Interviewer: What surface of the target does the binder cover?

Designer: The starting antibody Fv covers a helical face of PTS lactose/cellobiose transporter subunit IIA, where charged and hydrophobic side chains mix. All structures and binding effects here are computed, not measured.

Interviewer: The target sequence is: MEEKEIVDRDELAIVSMSTILHAGNARDFIFQAANKAAEGQFDEANQLMKQANDELIEAHHAQTSTIQKEAEGIEIPYSSLFGHAQDHVMTVKTEYNLVKEIIKLYKRLEEK

The starting antibody, numbered sequentially along each chain, is: VH: QVQLQQSGTELKKPGASVKISCKATGYPFLLYWVEWIKQRPGHGLEWIGEISPGMDLLNYNENFKGKATFTANTSSNTVYMQLSSLTSEDSAVYYCARRGPGGALDYWGQGTLVTVSA VL: DIVMTQSQKFMSTSVGDRVSVTCKASQNIGNYLAWYQEKPGQSPKTLIYSATSRYSGVPDRFTGSASGTDFTLTITNVQSEDLAEYFCQQSYSSKSTFGGGTKLEIK

Modelled complex:
């Protein structure tokens, strides 16, 4: 029987949980940033958005590293958790982009 | 393949300006901050500042405020740093680098040598 | 400003040895510490991020560790290609700062 090199299921679970954790941290920073911008504290809001961006980069790096193994011929077993983790990242990326626009709006309102 | 390709060597006279380009390929340009680093012999590495093309945000080291100006062209995935009122103190190698996981600079440009002499 | 101190400017070692490069932060920076390798004629390359995490493609003989504000890059089984200058960097504060560097010579 020929054995194909396969990503370990425990490793895949660890990557997925790490991705979800970092996406959740990013979301928390994003909404804190929105709150600070609503209070007119734009320097703090921008720092929180940078922290959110750092967490999104961590989440993205974890996923990309795993996907690159598939491109190298290593099989990635089906995992609902891994798919769920990707949904978290995509959702938070959208929230990041929208809150970026909300912060711009708060700035324009304060400049009035 | 992530790559940051910088413009070439610059020879300038005191008082002139220089604009260094840094073209990014192989990654989502708008997701990442790009940072600028100065390297002089005997002075180590010095952080000049950073730009987020995706957020339209800039952060400058106070020591470089008024000296360095960052811009970006999102159509060409390129960031720029302009150095004004050049002096011999500005003679250095300048790097652009991408802010990656943990805030580390995970990909660096090849460097741009700027030489300022009369 | 957060000062990053690399007290050893030069170190000399032999192939197969174990060497440790140290970096001390002037205040708590959490794990926002990176290590870079700059070989002659090349731009810096990331070895370690988040104080202890090895970047993709970095040999496992490079290890980062931390104790409070003291950070260490350990190179085991040193190879001739490890001839380089090693820098630490903090990215905790908005103004990032670098250590002064440690040049590693291989006999």
């Amino acid at each position: 029987m020929e054995e194909k090199e396969i990503v370990d299921r425990d490793e895949l679970a660890i990557v997925s949980m790490s991705t979800i954790l970092h996406a959740g941290n990013a979301r928390d920073f994003i909404f804190q940033a929105a709150n600070k911008a609503a209070e007119g504290q734009f320097d703090e809001a921008n720092q929180l958005m940078k922290q959110a961006n750092d967490e999104l980069i961590e989440a993205h790096h974890a996923q990309t590293s795993t996907i690159q193994k598939e491109a190298e011929g290593i099989e990635i077993p089906y995992s609902s958790l891994f798919g769920h983790a990707q949904d978290h990242v995509m959702t938070v990326k959208t929230e990041y982009n929208l809150v970026k626009e909300i912060i711009k709006l708060y700035k324009r309102l304060e400049e009035k | 393949q992530v790559q940051l390709q910088q413009s070439g060597t610059e020879l300038k006279k005191p008082g002139a300006s220089v604009k260094i380009s840094c073209k990014a390929t192989g990654y989502p340009f708008l997701l990442y901050w790009v940072e600028w680093i100065k390297q002089r012999p005997g002075h180590g590495l010095e952080w000049i500042g950073e730009i987020s093309p995706g957020m339209d945000l800039l952060n400058y080291n106070e020591n470089f405020k008024g000296k360095a100006t960052f811009t970006a062209n999102t159509s060409s995935n390129t960031v720029y740093m302009q150095l004004s009122s050049l002096t011999s103190e500005d003679s250095a190698v300048y790097y652009c680098a991408r802010r990656g996981p943990g805030g580390a600079l995970d990909y660096w440009g090849q460097g741009t040598l700027v030489t300022v002499s009369a | 400003d957060i000062v990053m101190t690399q007290s050893q400017k030069f170190m000399s070692t032999s192939v197969g040895d174990r060497v440790s490069v140290t970096c001390k932060a002037s205040q708590n920076i959490g794990n926002y510490l990176a290590w870079y390798q700059e070989k002659p004629g090349q731009s810096p390359k990331t070895l370690i991020y988040s104080a202890t995490s090895r970047y993709s493609g970095v040999p496992d003989r490079f290890t980062g560790s931390a104790s409070g504000t003291d950070f260490t890059l350990t190179i085991t089984n040193v190879q001739s290609e490890d001839l380089a200058e090693y820098f630490c960097q903090q990215s905790y504060s908005s103004k990032s700062t670098f250590g002064g560097g440690t040049k590693l010579e291989i006999k």

The first variant has heavy-chain G54D and P101N with light-chain S56E. The glycine's backbone hydrogen-bonds to target K100, the proline rests on target I57 and H61, and the serine grazes target H61 and S65. Good or bad for binding?

Designer: Neither, by prediction, so the start remains our baseline. The pose shifts, the aspartate pairs with target K100, and the asparagine hydrogen-bonds to target E58. Lost packing by heavy-chain M55 may offset those gains.

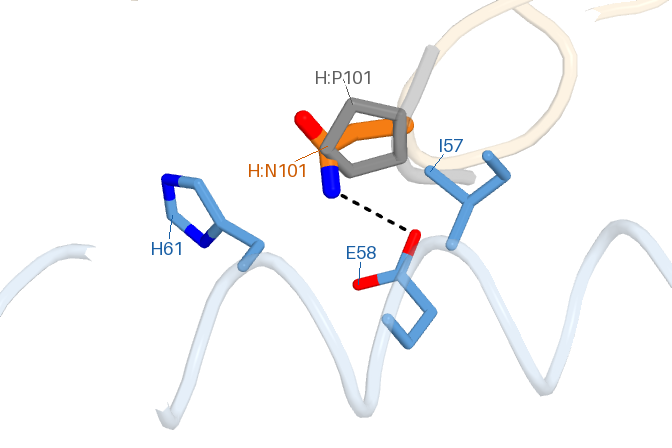
Heavy-chain P101N, old side chain gray and new orange, with target I57, E58 and H61 in blue. These views use one predicted model apiece and draw its polar contacts as dashes; a bond that most other predictions lack is treated as absent in the text.

Interviewer: Heavy-chain E50 forms a salt bridge with target K50, and heavy-chain G102's backbone hydrogen-bonds to target E58. Would heavy-chain E50P and G102P, with light-chain S56A, make a stronger or weaker binder?

Designer: Weaker, as modelled. The antibody sits differently, and no new residue makes steady contact. Proline has neither a charge nor a backbone NH, which may explain the lost bonds.

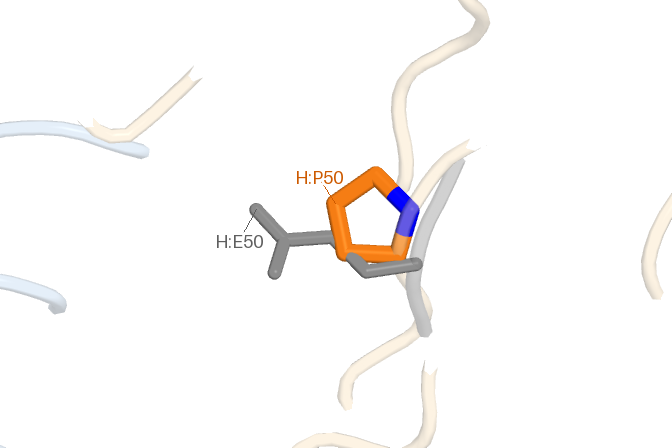
Heavy-chain E50P, with the old binder superposed on the new pose.

Interviewer: Heavy-chain Y32 lies against target I57, which heavy-chain G100 just brushes. Do Y32R and G100A hold the target more firmly?

Designer: No, far less firmly in the prediction. No reliable pose emerges, so contacts cannot explain why.

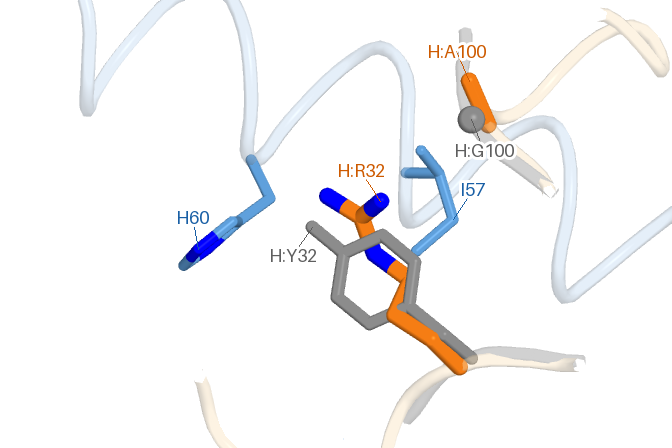
Heavy-chain Y32R and G100A placed on the earlier pose, near target I57 and H60.

Interviewer: Heavy-chain L31 touches target I57 and makes a backbone hydrogen bond to target N53. Heavy-chain R99 pairs with target D54 beside the like-charged target K50. Good or bad: L31K with R99L?

Designer: Very bad for predicted binding, with no dependable pose. Losing the salt bridge could matter, but neither mutation is isolated.

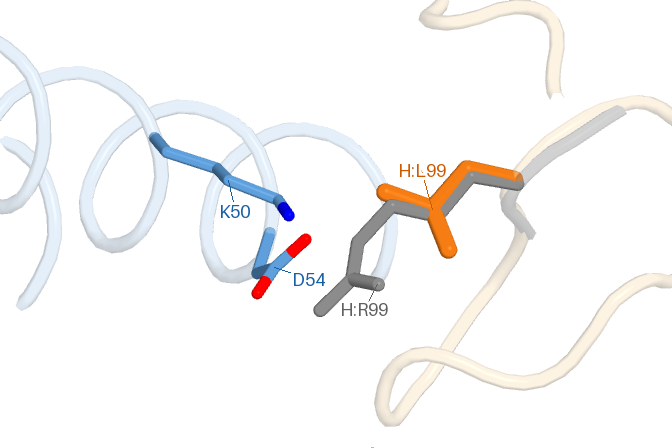
Heavy-chain R99L placed on the earlier pose, near target K50 and D54.

Interviewer: Take heavy-chain G54K, N59Q and R99K. The glycine bonds to target K100, the asparagine skims target K50, and the arginine pairs with target D54. Stronger or weaker?

Designer: Predicted weaker. In a different pose, heavy-chain K54 grazes target H60, heavy-chain Q59 meets target I57, and heavy-chain K99 reaches target H61 and Q68. Keeping the positive charge does not preserve the salt bridge here.

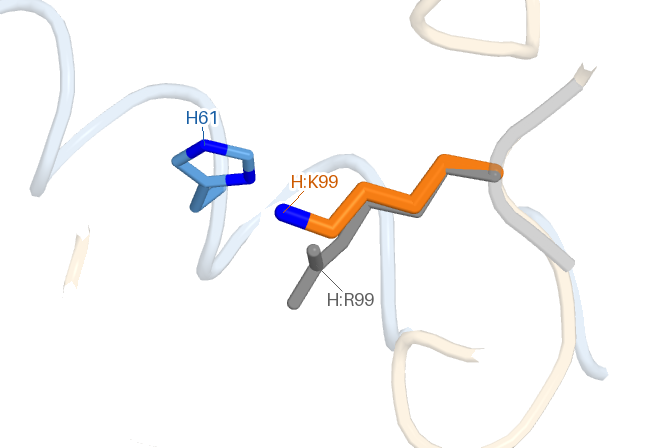
Heavy-chain R99K near target H61, with the old binder superposed on the new pose.

Interviewer: Heavy-chain W33 leans on target K50, while heavy-chain D56 and R99 pair with target K104 and D54. Is the target held more firmly with W33Y, D56W and R99D?

Designer: No, less firmly, as computed. The pose changes, with the tyrosine hydrogen-bonding to target H60 and the new tryptophan's backbone to target K93. That may not repay the lost salt bridges.

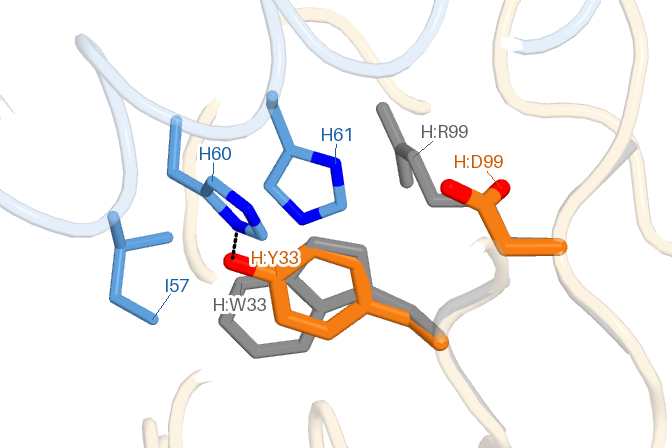
Heavy-chain W33Y and R99D near target I57, H60 and H61, with the old binder superposed on the new pose.

Interviewer: Now heavy-chain L31N and V34M. The leucine contacts target N53 and I57, and the valine has no steady target partner. Good or bad?

Designer: Good, by prediction, and this becomes the baseline. The asparagine keeps the backbone bond to target N53, the methionine makes no steady contact, and the heavy chain loses bonds to target K104 and E58. The contacts do not explain the gain.

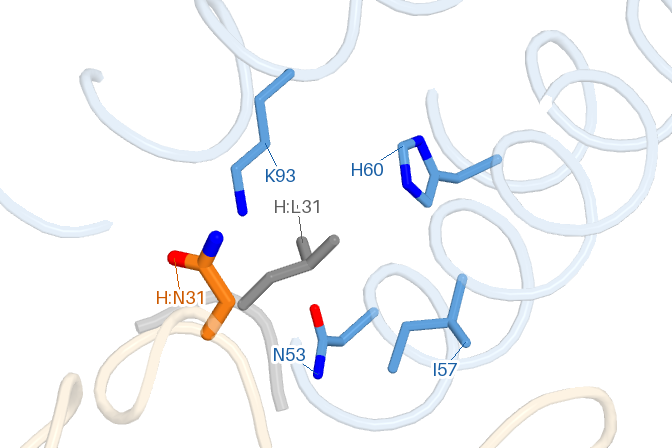
Heavy-chain L31N with target N53, I57, H60 and K93.

Interviewer: Heavy-chain N31 bonds to target N53, heavy-chain M55 rests on target M49, and light-chain T52 lacks steady contact. With N31L, M55L and T52S, stronger or weaker?

Designer: Predicted to be much weaker. Yet heavy-chain L31 adds packing against target L56 and I57, and heavy-chain L55 against target Y96 and K100. Lost light-chain contacts with target H61 and E58 may contribute, but the size of the drop is unexplained.

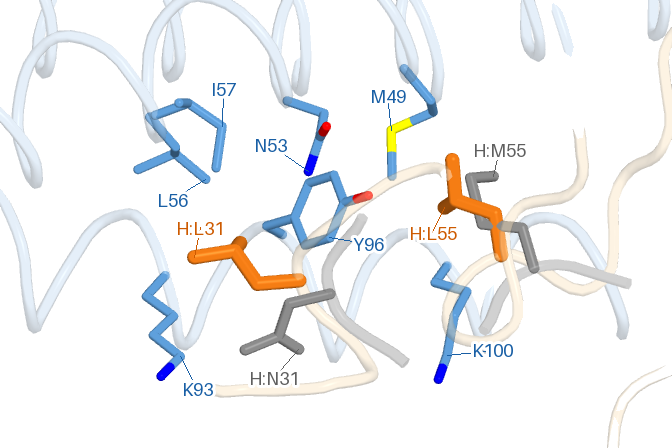
Heavy-chain M55L and N31L with target M49, N53, L56, I57, Y96 and K100.

Interviewer: Heavy-chain Y32 touches target I57, heavy-chain G103 grazes target D54, and light-chain S94 has no steady partner. Do Y32F, G103Y and S94Y give a firmer hold?

Designer: No, a far looser one is expected, without a trustworthy pose. Tyrosine might be too bulky for the glycine's place.

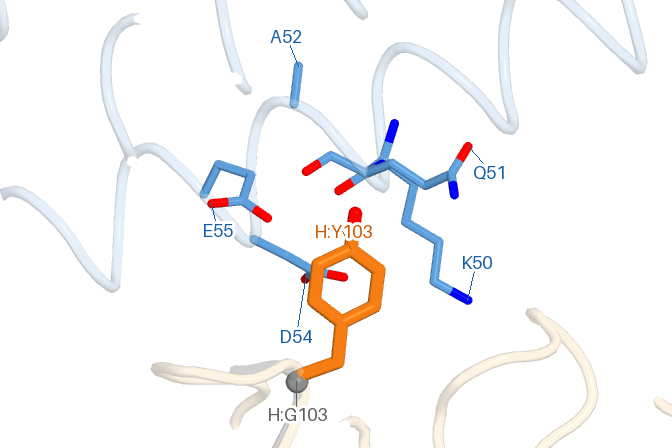
Heavy-chain G103Y placed on the earlier pose, near target K50, Q51, D54 and E55.

Interviewer: Heavy-chain G54 now only brushes target K100, and heavy-chain P101 lies on target I57, E58 and H61. Good or bad: G54E with P101L?

Designer: Neither; predicted binding is comparable, so the baseline stays. In a different pose, the leucine meets target Q68, K69 and E72, and the glutamate skims target H60, apparently an even trade.

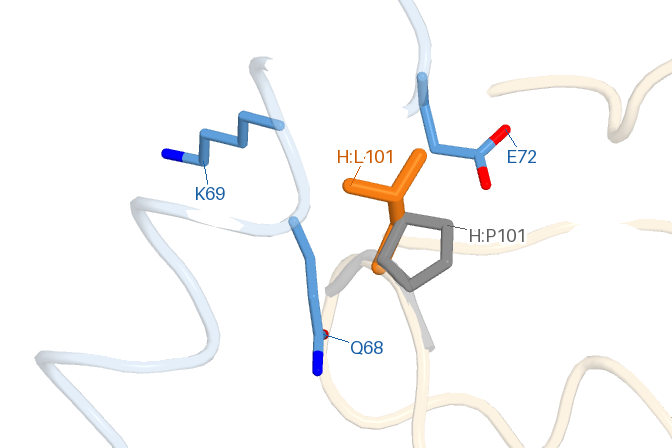
Heavy-chain P101L near target Q68, K69 and E72, with the old binder superposed on the new pose.

Interviewer: Consider heavy-chain Y32G and R99E, whose old residues contact target I57, K50 and D54, plus light-chain Y49W, whose tyrosine touches target E58 and H61. Stronger or weaker?

Designer: Weaker, as modelled. The antibody repositions and the glutamate hydrogen-bonds to target H61 and T64. Neither tyrosine's replacement makes steady contact, which may outweigh those bonds.

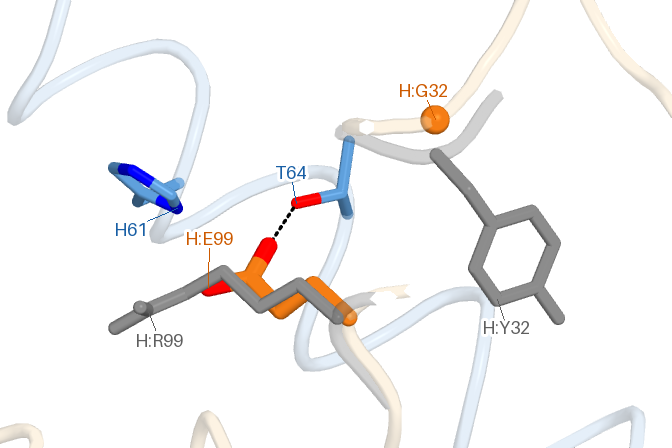
Heavy-chain R99E and Y32G with target H61 and T64, the old binder superposed on the new pose.

Interviewer: Heavy-chain E50 pairs with target K50, while heavy-chain G100 and G103 skim target I57 and D54. Do E50M, G100Y and G103A bind the target more firmly?

Designer: No, far less firmly by prediction, and no convincing pose appears. The missing charge or crowding in CDR-H3 could be responsible.

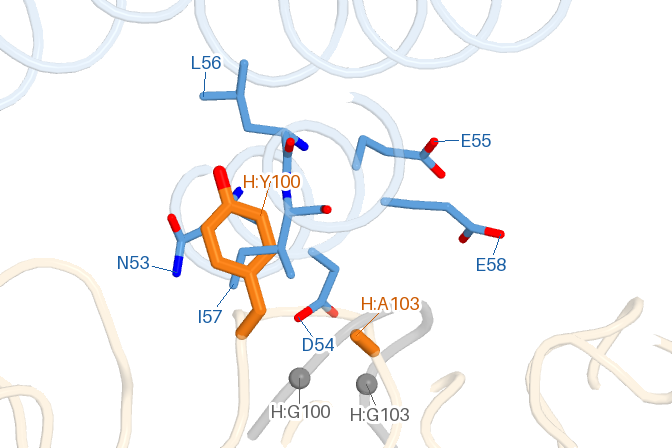
Heavy-chain G100Y and G103A placed on the earlier pose, near target N53 through E58.

Interviewer: Next come heavy-chain G54E, M55L and P101L. The glycine grazes target K100, the methionine touches target M49, and the proline covers target I57, E58 and H61. Good or bad?

Designer: Good, as computed, and all three join the baseline. The pose shifts: heavy-chain L55 nestles against target H60, M90 and K93, heavy-chain L101 meets target K69 and E72, and the glutamate makes only glancing contact.

The other two mutations were neutral as a pair, so M55L makes the difference. Its branched hydrophobic side chain may suit the histidine ring, the methionine and the lysine's carbon chain. That probably depends on context, since M55L also appears in a variant predicted much weaker, facing target M49.

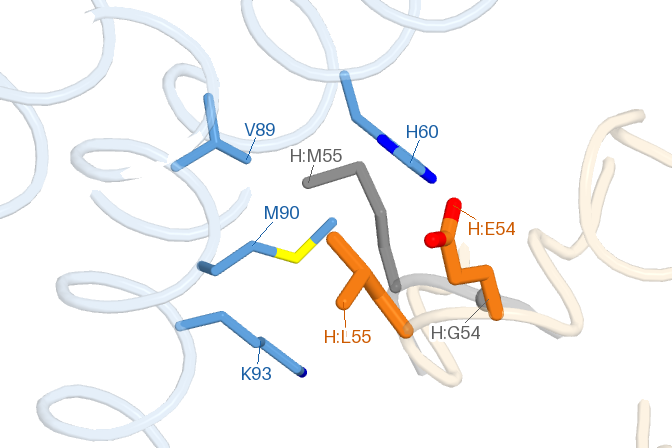
Heavy-chain M55L and G54E near target H60, V89, M90 and K93, with the old binder superposed on the new pose.

Interviewer: Heavy-chain W33 now spans target I57, H60, H61 and T64, heavy-chain D56 brushes target K93, and heavy-chain R99 contacts target H61 and Q68. With W33F, D56L and R99L, stronger or weaker?

Designer: Predicted weaker. The phenylalanine misses target T64, and heavy-chain L99 keeps the backbone bond to target Q68 but leaves target H61. The smaller side chains probably cover this helix less well.

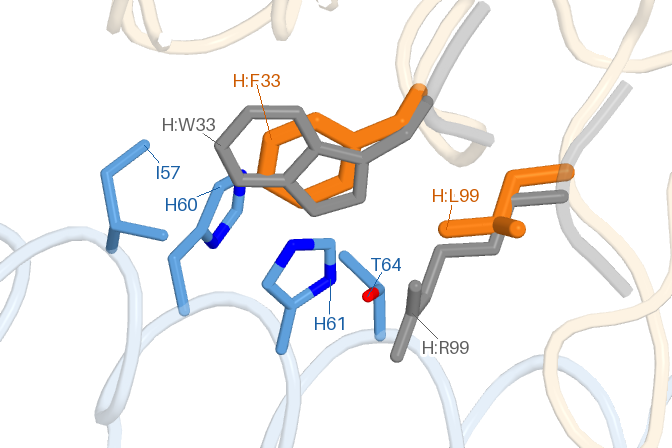
Heavy-chain W33F and R99L with target I57, H60, H61 and T64.

Interviewer: Heavy-chain N31's backbone bonds to target Q68, heavy-chain E54 grazes target H60 and M90, and light-chain Y55 lacks steady contact. Is binding firmer with N31L, E54G and Y55F?

Designer: No, less firm in the model. The pose shifts, the leucine rests on target I67, and the glycine loses touch. Losing the bond to target Q68 may outweigh new ones to target E72 and K93.

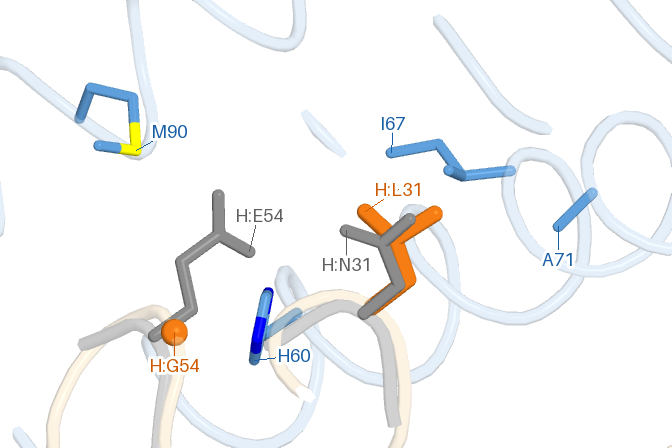
Heavy-chain N31L and E54G with target H60, I67, A71 and M90.

Interviewer: Good or bad: heavy-chain W33T and R99L, replacing residues that both lean on target H61?

Designer: Very bad, by prediction, with no credible pose. R99L does less harm alongside W33F and D56L, suggesting that an aromatic ring matters at heavy-chain position 33.

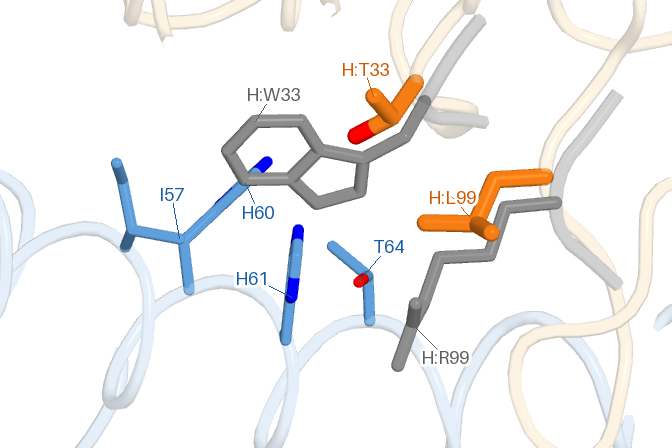
Heavy-chain W33T and R99L with target I57, H60, H61 and T64.

Interviewer: Which design comes out best overall?

Designer: The one carrying heavy-chain L31N, V34M, G54E, M55L and P101L. It is predicted to bind far better than the start, with moderate confidence in its interface.

Its sequence is: VH: QVQLQQSGTELKKPGASVKISCKATGYPFLNYWMEWIKQRPGHGLEWIGEISPELDLLNYNENFKGKATFTANTSSNTVYMQLSSLTSEDSAVYYCARRGLGGALDYWGQGTLVTVSA VL: DIVMTQSQKFMSTSVGDRVSVTCKASQNIGNYLAWYQEKPGQSPKTLIYSATSRYSGVPDRFTGSASGTDFTLTITNVQSEDLAEYFCQQSYSSKSTFGGGTKLEIK

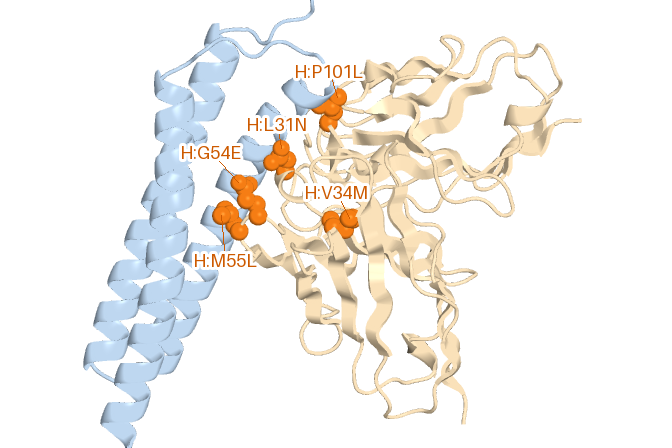
The final complex, target pale blue and binder pale orange, with side chains that differ from the start as orange spheres.

Interviewer: What does this target want from a binder?

Designer: The predictions favor a heavy-chain interface, with a large aromatic at heavy-chain 33 across target I57, H60, H61 and T64. Leucine suits heavy-chain 55 when facing target H60, M90 and K93, with heavy-chain L57 packing nearby and heavy-chain L101 against target K69 and E72.

Polar contacts surround that packing. Heavy-chain E50 and S52 hydrogen-bond to target H61 and H60, the backbones of heavy-chain N31 and R99 bond to target Q68, and heavy-chain R98 pairs with target E72.

The predictions disfavor shrinking heavy-chain W33, replacing heavy-chain Y32, E50 or R99, and enlarging the CDR-H3 glycines. Those mutations all come in combinations, mostly in the earlier pose, so each caution is an inference.